# Nanobody variants against a tail assembly chaperone

The target is a tail assembly chaperone from Alphaproteobacteria, possibly a single domain of it.

Target sequence: MDFDDQLRRYFGTDDLTTIAPTTLEVGIDRMKVDFGMEKDSSRKFALWTLMYMFGAAPDLDVAFKSEEDREAARDFMDMMAKAAGE

Starting nanobody, with each chain numbered sequentially: QVQLVETGGGLVQPGGSLRLSCTASGYGIIALIMNWVRQAPGKGLEWLSGILGIIGLIYYVDSVKGRFTISRDNAKNTLYLQMNSLQPDDTAVYFCARSTDGRVRSTELAYWGQGTQVTVSS

Predicted complex (target, then binder):
């Protein structure tokens, strides 16, 4: 499932510029519920990255039990920070 | 320890412009929901604008749309508010604030700076 599919799932659109504040809040609440219920580690990580991009990701110690997953999350954070700076 | 420091306030005449800055230390702001809020004398807090995480979605309250522009400089870890066409009723203490509940339009006081005074008067 790609990023645009995730946007359509949670916000009903793949156009970021059209997401109203209330639609955004409802979609983020659904992401948090789905994240808490997700048992597959790959899907859980993908959902965490989506929440992180929206500023809504839980802290790594809360989100992930394994140090491997926390390290992968830190690598993603570093990659996003680098891309945003250039 | 997370700190937010607002600067750039001052006295301006009606119709004037100011740019406010908010510099964060202790953590990066790019992946956070950051807001500008203000408090006029004797009034409650008014949310003005927010920018969401890496996605960079931007929202404004209607009363400032077209006059104020939120932006950020990731290399300087700094949030900005460019204010144009200022009027006396824009007089307030201005704060930057970090959302902690994943909501836009948050006014959470726990992650506020000290504020910067903007006074619009002839």
């Amino acid at each position: 499932m790609d990023f645009d599919d995730q946007l359509r799932r949670y916000f009903g659109t793949d156009d970021l510029t059209t997401i109203a504040p209330t639609t955004l809040e409802v979609g983020i609440d659904r992401m948090k519920v789905d994240f808490g219920m997700e048992k597959d580690s790959s899907r859980k990580f993908a959902l965490w990255t989506l929440m992180y991009m929206f500023g809504a990701a839980p802290d790594l110690d809360v989100a992930f039990k394994s140090e491997e997953d926390r390290e992968a999350a830190r690598d993603f954070m570093d990659m996003m920070a680098k891309a945003a700076g250039e | 320890q997370v700190q937010l420091v607002e600067t750039g306030g001052g006295l301006v005449q009606p119709g004037g412009s100011l740019r406010l800055s908010c510099t964060a230390s202790g953590y990066g702001i790019i992946a956070l929901i950051m807001n500008w809020v203000r408090q006029a004398p004797g009034k409650g807090l008014e949310w003005l604008s927010g920018i969401l995480g890496i996605i960079g979605l931007i929202y404004y309250v209607d009363s400032v749309k077209g006059r104020f522009t939120i932006s950020r400089d990731n290399a300087k870890n700094t949030l900005y508010l460019q204010m144009n066409s200022l009027q006396p009723d824009d007089t307030a203490v201005y704060f930057c604030a970090r959302s902690t509940d994943g909501r836009v339009r948050s006014t959470e006081l726990a992650y506020w700076g000290q504020g910067t005074q903007v006074t619009v008067s002839s």

All structures and binding effects described here are computed predictions, not measurements.

## L52N

Can asparagine replace the binder's L52, a CDR2 residue resting against target L24?

The mutant ranks worse than the starting design, which serves as the reference until a mutant outranks it. The complex cannot be modelled reliably, so the new contacts are unknown. A side chain that is both short and polar may be a poor partner for the target's leucine.

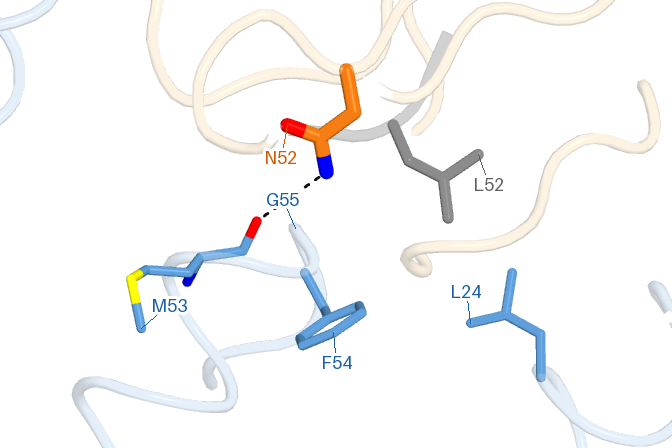
L52N near target L24, M53, F54 and G55, with the old side chain gray, the new one orange and target residues blue. These views use one predicted model apiece and draw its polar contacts as dashes; only those that persist from model to model count as bonds in the text.

## I54L

In CDR2, I54 touches target Y52, M53 and M80 and shares a backbone hydrogen bond with M53. What does leucine do here?

Predicted binding is about the same, and I54 stays. Leucine keeps these contacts, suggesting that this hydrophobic patch accepts either branching pattern.

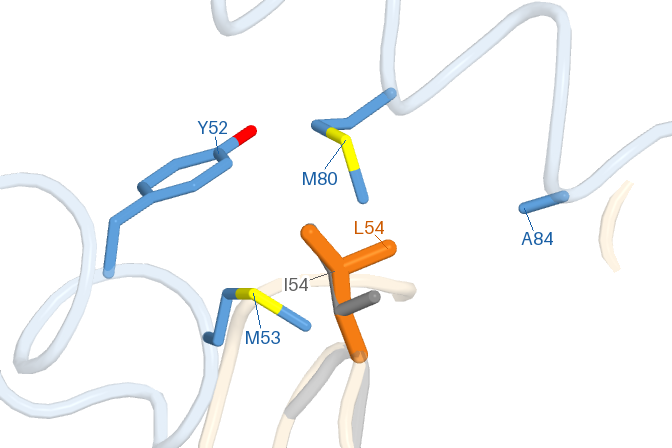
I54L beside target Y52, M53, M80 and A84.

## L52Q

How does glutamine fare in place of the binder's L52, next to target L24?

It ranks level with the reference and is not kept. Q52 still meets target L24, and also touches F54 and hydrogen bonds to its backbone. Being longer than asparagine, glutamine may reach a partner that offsets the cost of burying its amide.

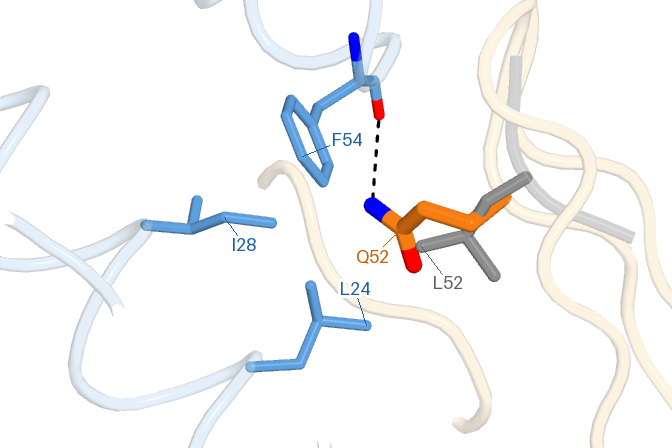
L52Q with target L24, I28 and F54.

## I54F

What if the binder's I54, lying against target Y52, M53 and M80, becomes an aromatic phenylalanine?

The predicted effect is neutral, so the reference stands. The ring retains the old contacts and reaches target A84, while binder I55 loses touch with target F3. Gain and loss may cancel.

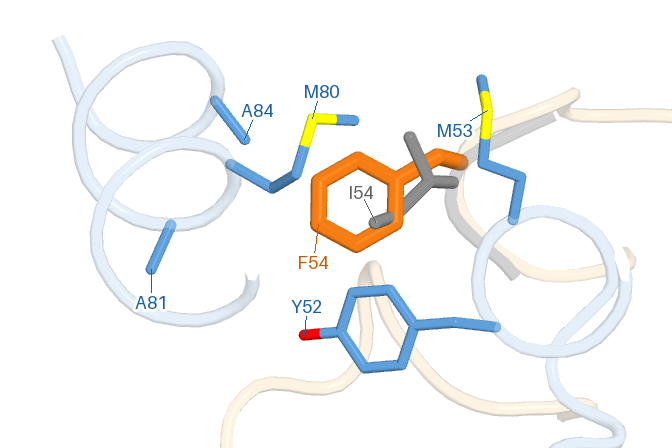
I54F among target Y52, M53, M80, A81 and A84.

## R103G/V104L

In CDR3, R103 lies along target E25 and forms salt bridges with E25 and D29, while V104 only grazes target P21, L24 and E25. What follows from glycine at 103 and leucine at 104?

The ranking hardly moves, and neither substitution is kept. G103 has no lasting contact, but L104 settles against target L24 and E25. The added packing may compensate for the salt bridges, or those may contribute little.

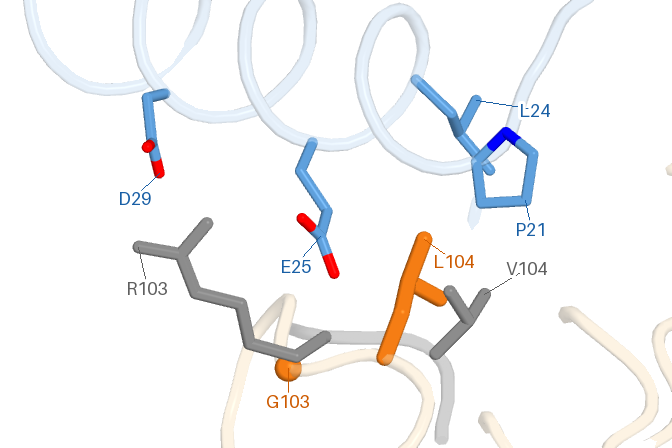
R103G/V104L near target P21, L24, E25 and D29.

## D101G/R103S

Binder D101 has a backbone hydrogen bond with target K32, and R103 pairs with target E25 and D29. Does it matter if they become glycine and serine?

Predicted binding is essentially unchanged, and the reference stays. G101 preserves the bond to K32, S103 only brushes E25, and binder V104 gains contact with E25. These charged binder side chains appear dispensable, at least when removed together.

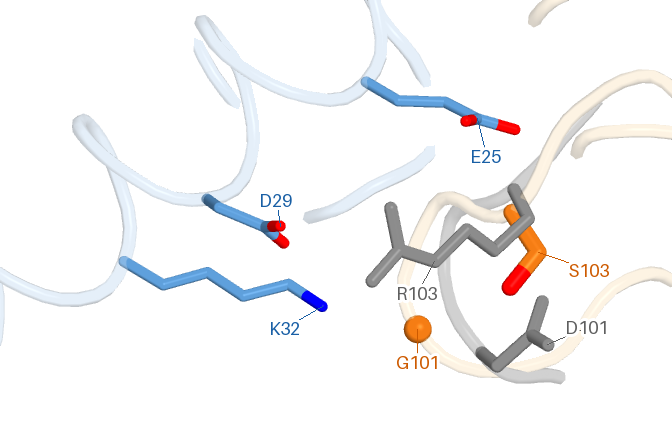
D101G/R103S with target E25, D29 and K32.

## I55L

Binder I55 contacts target F3, L16, M53 and F54, with a backbone hydrogen bond to M53. How does leucine compare?

It ranks about equally and is not carried forward. L55 loses target F3 but holds the rest, and binder L57 picks up target F54. Reaching F3 seems optional.

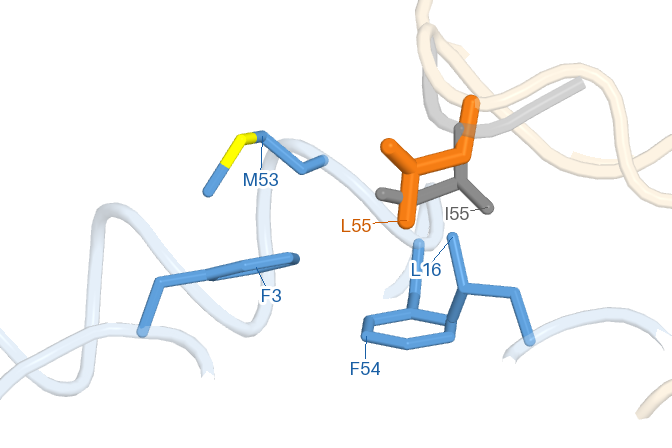
I55L beside target F3, L16, M53 and F54.

## Y59E

Y59 in CDR2 hydrogen bonds to the backbone of target I19 and leans on P21 and L24. What happens with glutamate?

The mutant is expected to be a weaker binder and is set aside. No reliable bound arrangement emerges. A charged, smaller side chain plausibly cannot replace a ring that covers nonpolar surface, nor donate a hydrogen bond as tyrosine can.

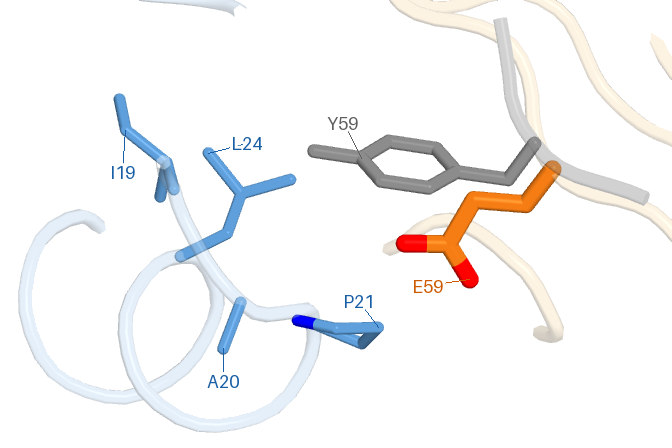
Y59E near target I19, A20, P21 and L24.

## L52V/I55V

What comes of putting valine at both binder L52, which meets target L24, and binder I55, which meets target F3, L16, M53 and F54?

Predicted binding is far stronger, and this mutant becomes the reference. V52 touches target F54 as well as L24. V55 gives up F3 but retains its other contacts, including the backbone bond to M53. Compact, beta-branched side chains may let CDR2 sit more snugly, though neither substitution is tested alone and the credit belongs to the pair.

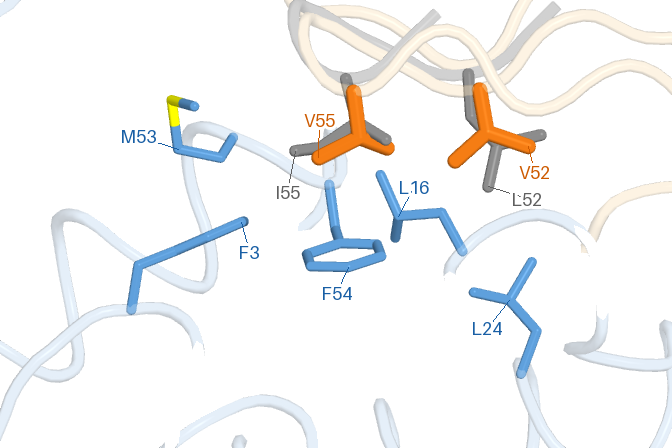
L52V/I55V with target F3, L16, L24, M53 and F54.

## L32Y

L32 in CDR1 makes only glancing contact with target G55. Does tyrosine there change anything?

The predicted effect is positive, and L32Y joins the two valines in the reference. Y32 itself still just skims G55, but binder V104 gains contact with target P21 and E25, plus a backbone hydrogen bond to E25. The local contacts do not explain the gain, which could reflect an indirect shift of CDR3.

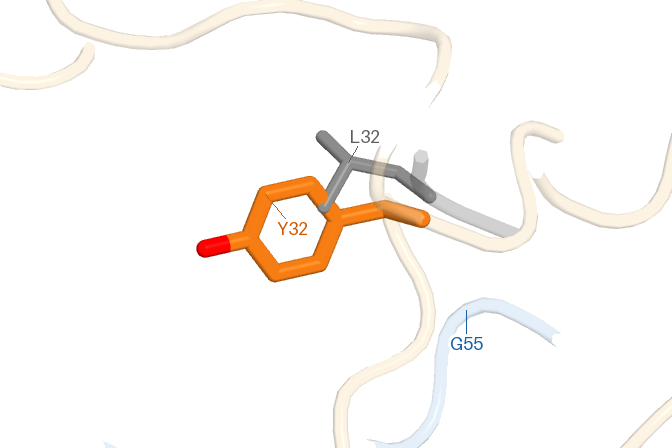
L32Y beside target G55.

## R103N/V104R

Binder R103 now touches target E25, hydrogen bonds to its backbone and forms a salt bridge with D29. Binder V104 sits against target P21, L24 and E25. What do asparagine at 103 and arginine at 104 bring?

The mutant ranks far worse and is dropped. N103 only brushes target D29 and K32, and R104 finds no stable partner. Binder N74 and R105 also lose target A84 and P21, respectively. A long, charged arginine may not fit valine's partly nonpolar seat, but the two substitutions cannot be separated.

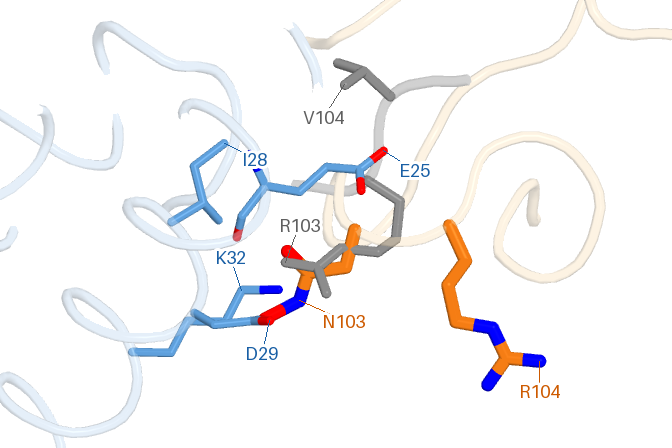
R103N/V104R near target E25, I28, D29 and K32, with the old binder laid onto the new pose.

## I33Y

How does the design respond when I33 in CDR1, lightly touching target F54 and G55, grows into tyrosine?

Predicted binding is much weaker, so I33 stays. Y33 makes no persistent target contact, and binder R103 loses its hydrogen bond to the backbone of target E25. The large ring may crowd the neighboring loops, although the contacts alone do not account for so large a drop.

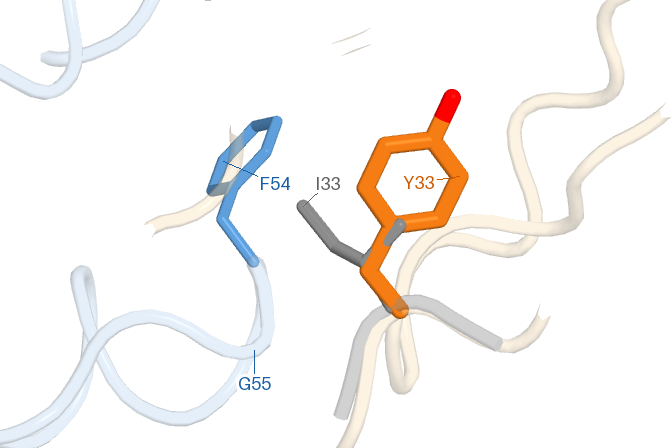
I33Y with target F54 and G55.

## V104Y

Binder V104 nestles against target P21, L24 and E25 and has a backbone hydrogen bond with E25. What does tyrosine do in its place?

This substitution is predicted to weaken binding and is not kept. Y104 touches the same residues but bonds to the backbone of P21 instead of to E25, and binder R103 loses its packing and backbone bond with E25. The extra bulk probably displaces this stretch of CDR3.

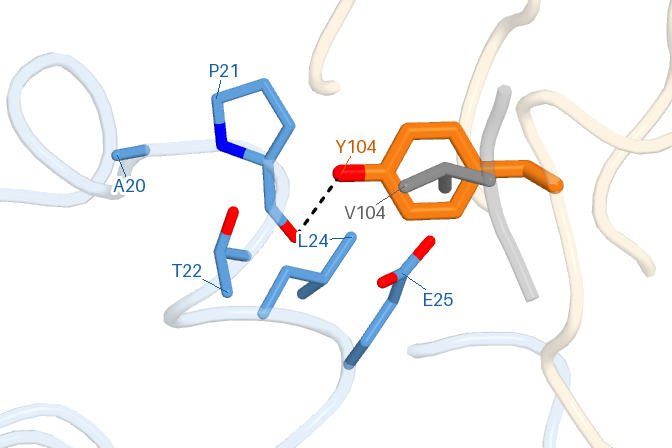
V104Y among target A20, P21, T22, L24 and E25.

## I33T

What about the smaller threonine for binder I33, at the fringe of target F54 and G55?

The mutant ranks about the same, leaving the reference as it is. T33 keeps the faint contacts, while binder R103 and V104 lose hydrogen bonds to target E25, and V104 its packing there. Position 33 seems to tolerate a small branched residue better than a ring, and those E25 contacts appear not to be decisive.

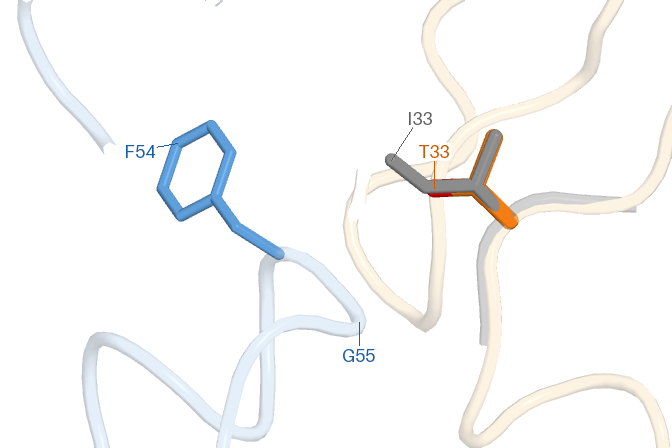
I33T beside target F54 and G55.

## A31P

A31 in CDR1 rests on target Y52. How does proline behave there?

The predicted effect is negative, and alanine is retained. P31 still meets Y52. Binder N74 gains a hydrogen bond to the backbone of target A84, while R103 loses its bond to that of target E25. This exchange offers no clear explanation, but proline's constrained backbone may distort CDR1.

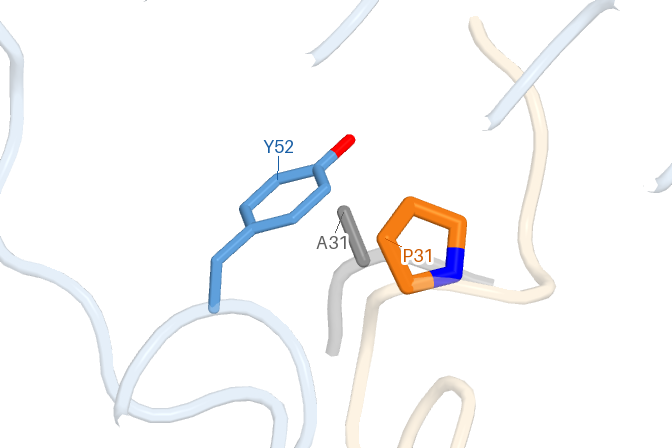
A31P next to target Y52.

## Y59H

Can histidine, another aromatic residue, stand in for binder Y59, which now covers target A20, P21 and L24 and bonds to the backbone of I19?

Predicted binding is weaker, so tyrosine remains. H59 keeps the I19 bond and the P21 contact but lets go of A20 and L24, and binder R103 loses its bond to the target E25 backbone. The hydrogen bond alone appears insufficient without tyrosine's broader nonpolar coverage.

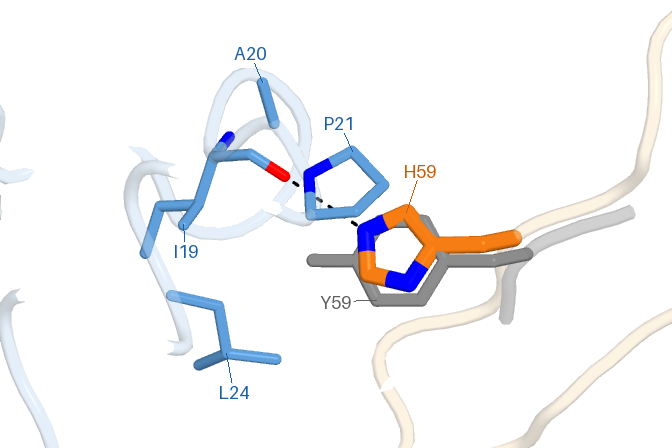
Y59H with target I19, A20, P21 and L24.

## G53D

G53 in CDR2 makes slight contact with target M53, F54 and G55. What happens when it acquires an aspartate side chain?

The mutant ranks worse and is discarded. D53 has no consistent target contact, binder I54 and V55 lose their backbone bonds to target M53, and V52 loses target L24. Binder I30 does gain target A81. Glycine probably permits a close approach or loop shape that aspartate prevents.

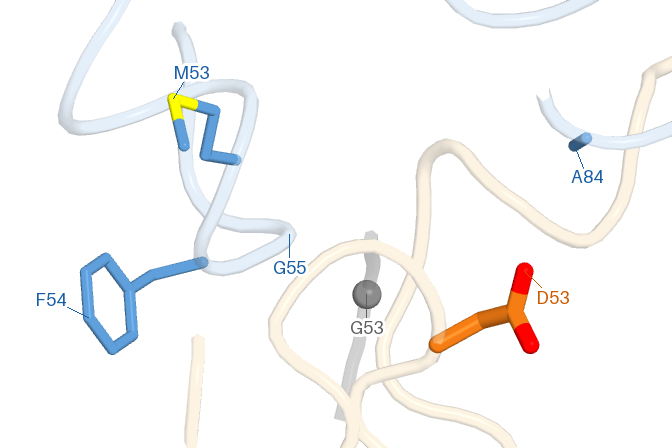
G53D near target M53, F54, G55 and A84.

## R105T

R105 in CDR3 lies against target P21. What is the result of shortening it to threonine?

The mutant is expected to be a stronger binder and becomes the reference. T105 touches the same proline, so the contacts do not reveal why. A short, neutral side chain may provide that contact with less loss of flexibility on binding.

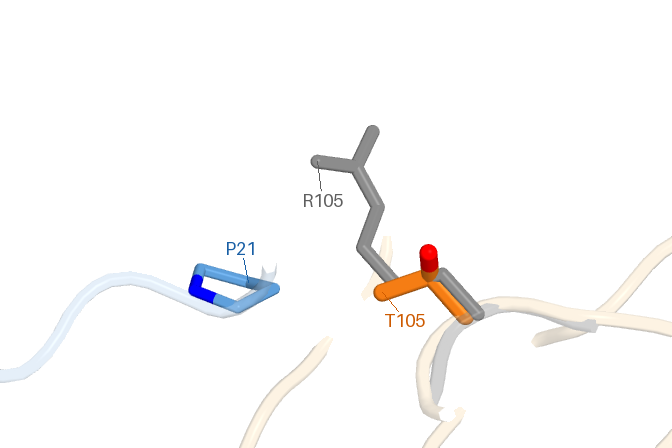
R105T beside target P21.

## What does this target want from a binder?

The best design of the series carries L32Y/L52V/I55V/R105T. It ranks far better than the start, and its interface is predicted with confidence.

Final sequence: QVQLVETGGGLVQPGGSLRLSCTASGYGIIAYIMNWVRQAPGKGLEWLSGIVGIVGLIYYVDSVKGRFTISRDNAKNTLYLQMNSLQPDDTAVYFCARSTDGRVTSTELAYWGQGTQVTVSS

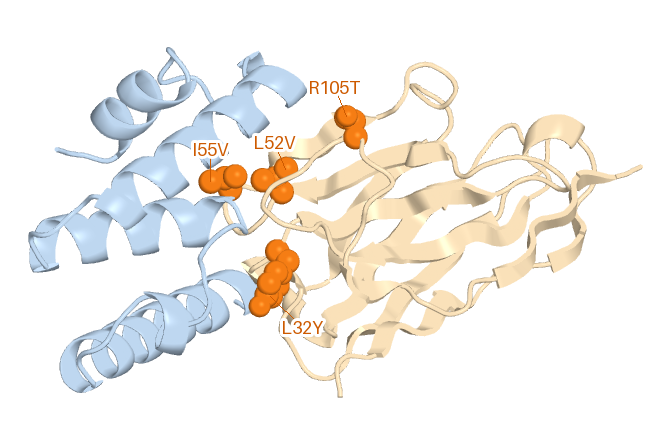
The whole final complex, with the target pale blue, the binder pale orange and side chains that differ from the start as orange spheres.

The predictions favor a compact, hydrophobic CDR2. Binder V52 and V55 together cover target L16, L24, M53 and F54, with L57 also meeting L16. Position 54 accepts isoleucine, leucine or phenylalanine against target Y52, M53 and M80. Glycine at 53 appears to let the backbone at 54 and 55 bond to target M53, and tyrosine at 59 combines a bond to target I19 with coverage of A20, P21 and L24.

In CDR3, the predictions favor modest side chains: valine at 104 against target P21, L24 and E25, and threonine at 105 against P21. Binder D101 and R103 form salt bridges with target K32 and D29, although both were replaceable in the starting design. In CDR1, the preferred residues are alanine at 31, against target Y52, and tyrosine at 32, whose benefit seems indirect. Binder I30 and framework N74 meet target A84.

The predictions disfavor proline at 31, tyrosine at 33 or 104, asparagine at 52, aspartate at 53, glutamate or histidine at 59, and the R103N/V104R pair. Across these mutants, a close fit appears to matter more for predicted binding than added bulk or charge.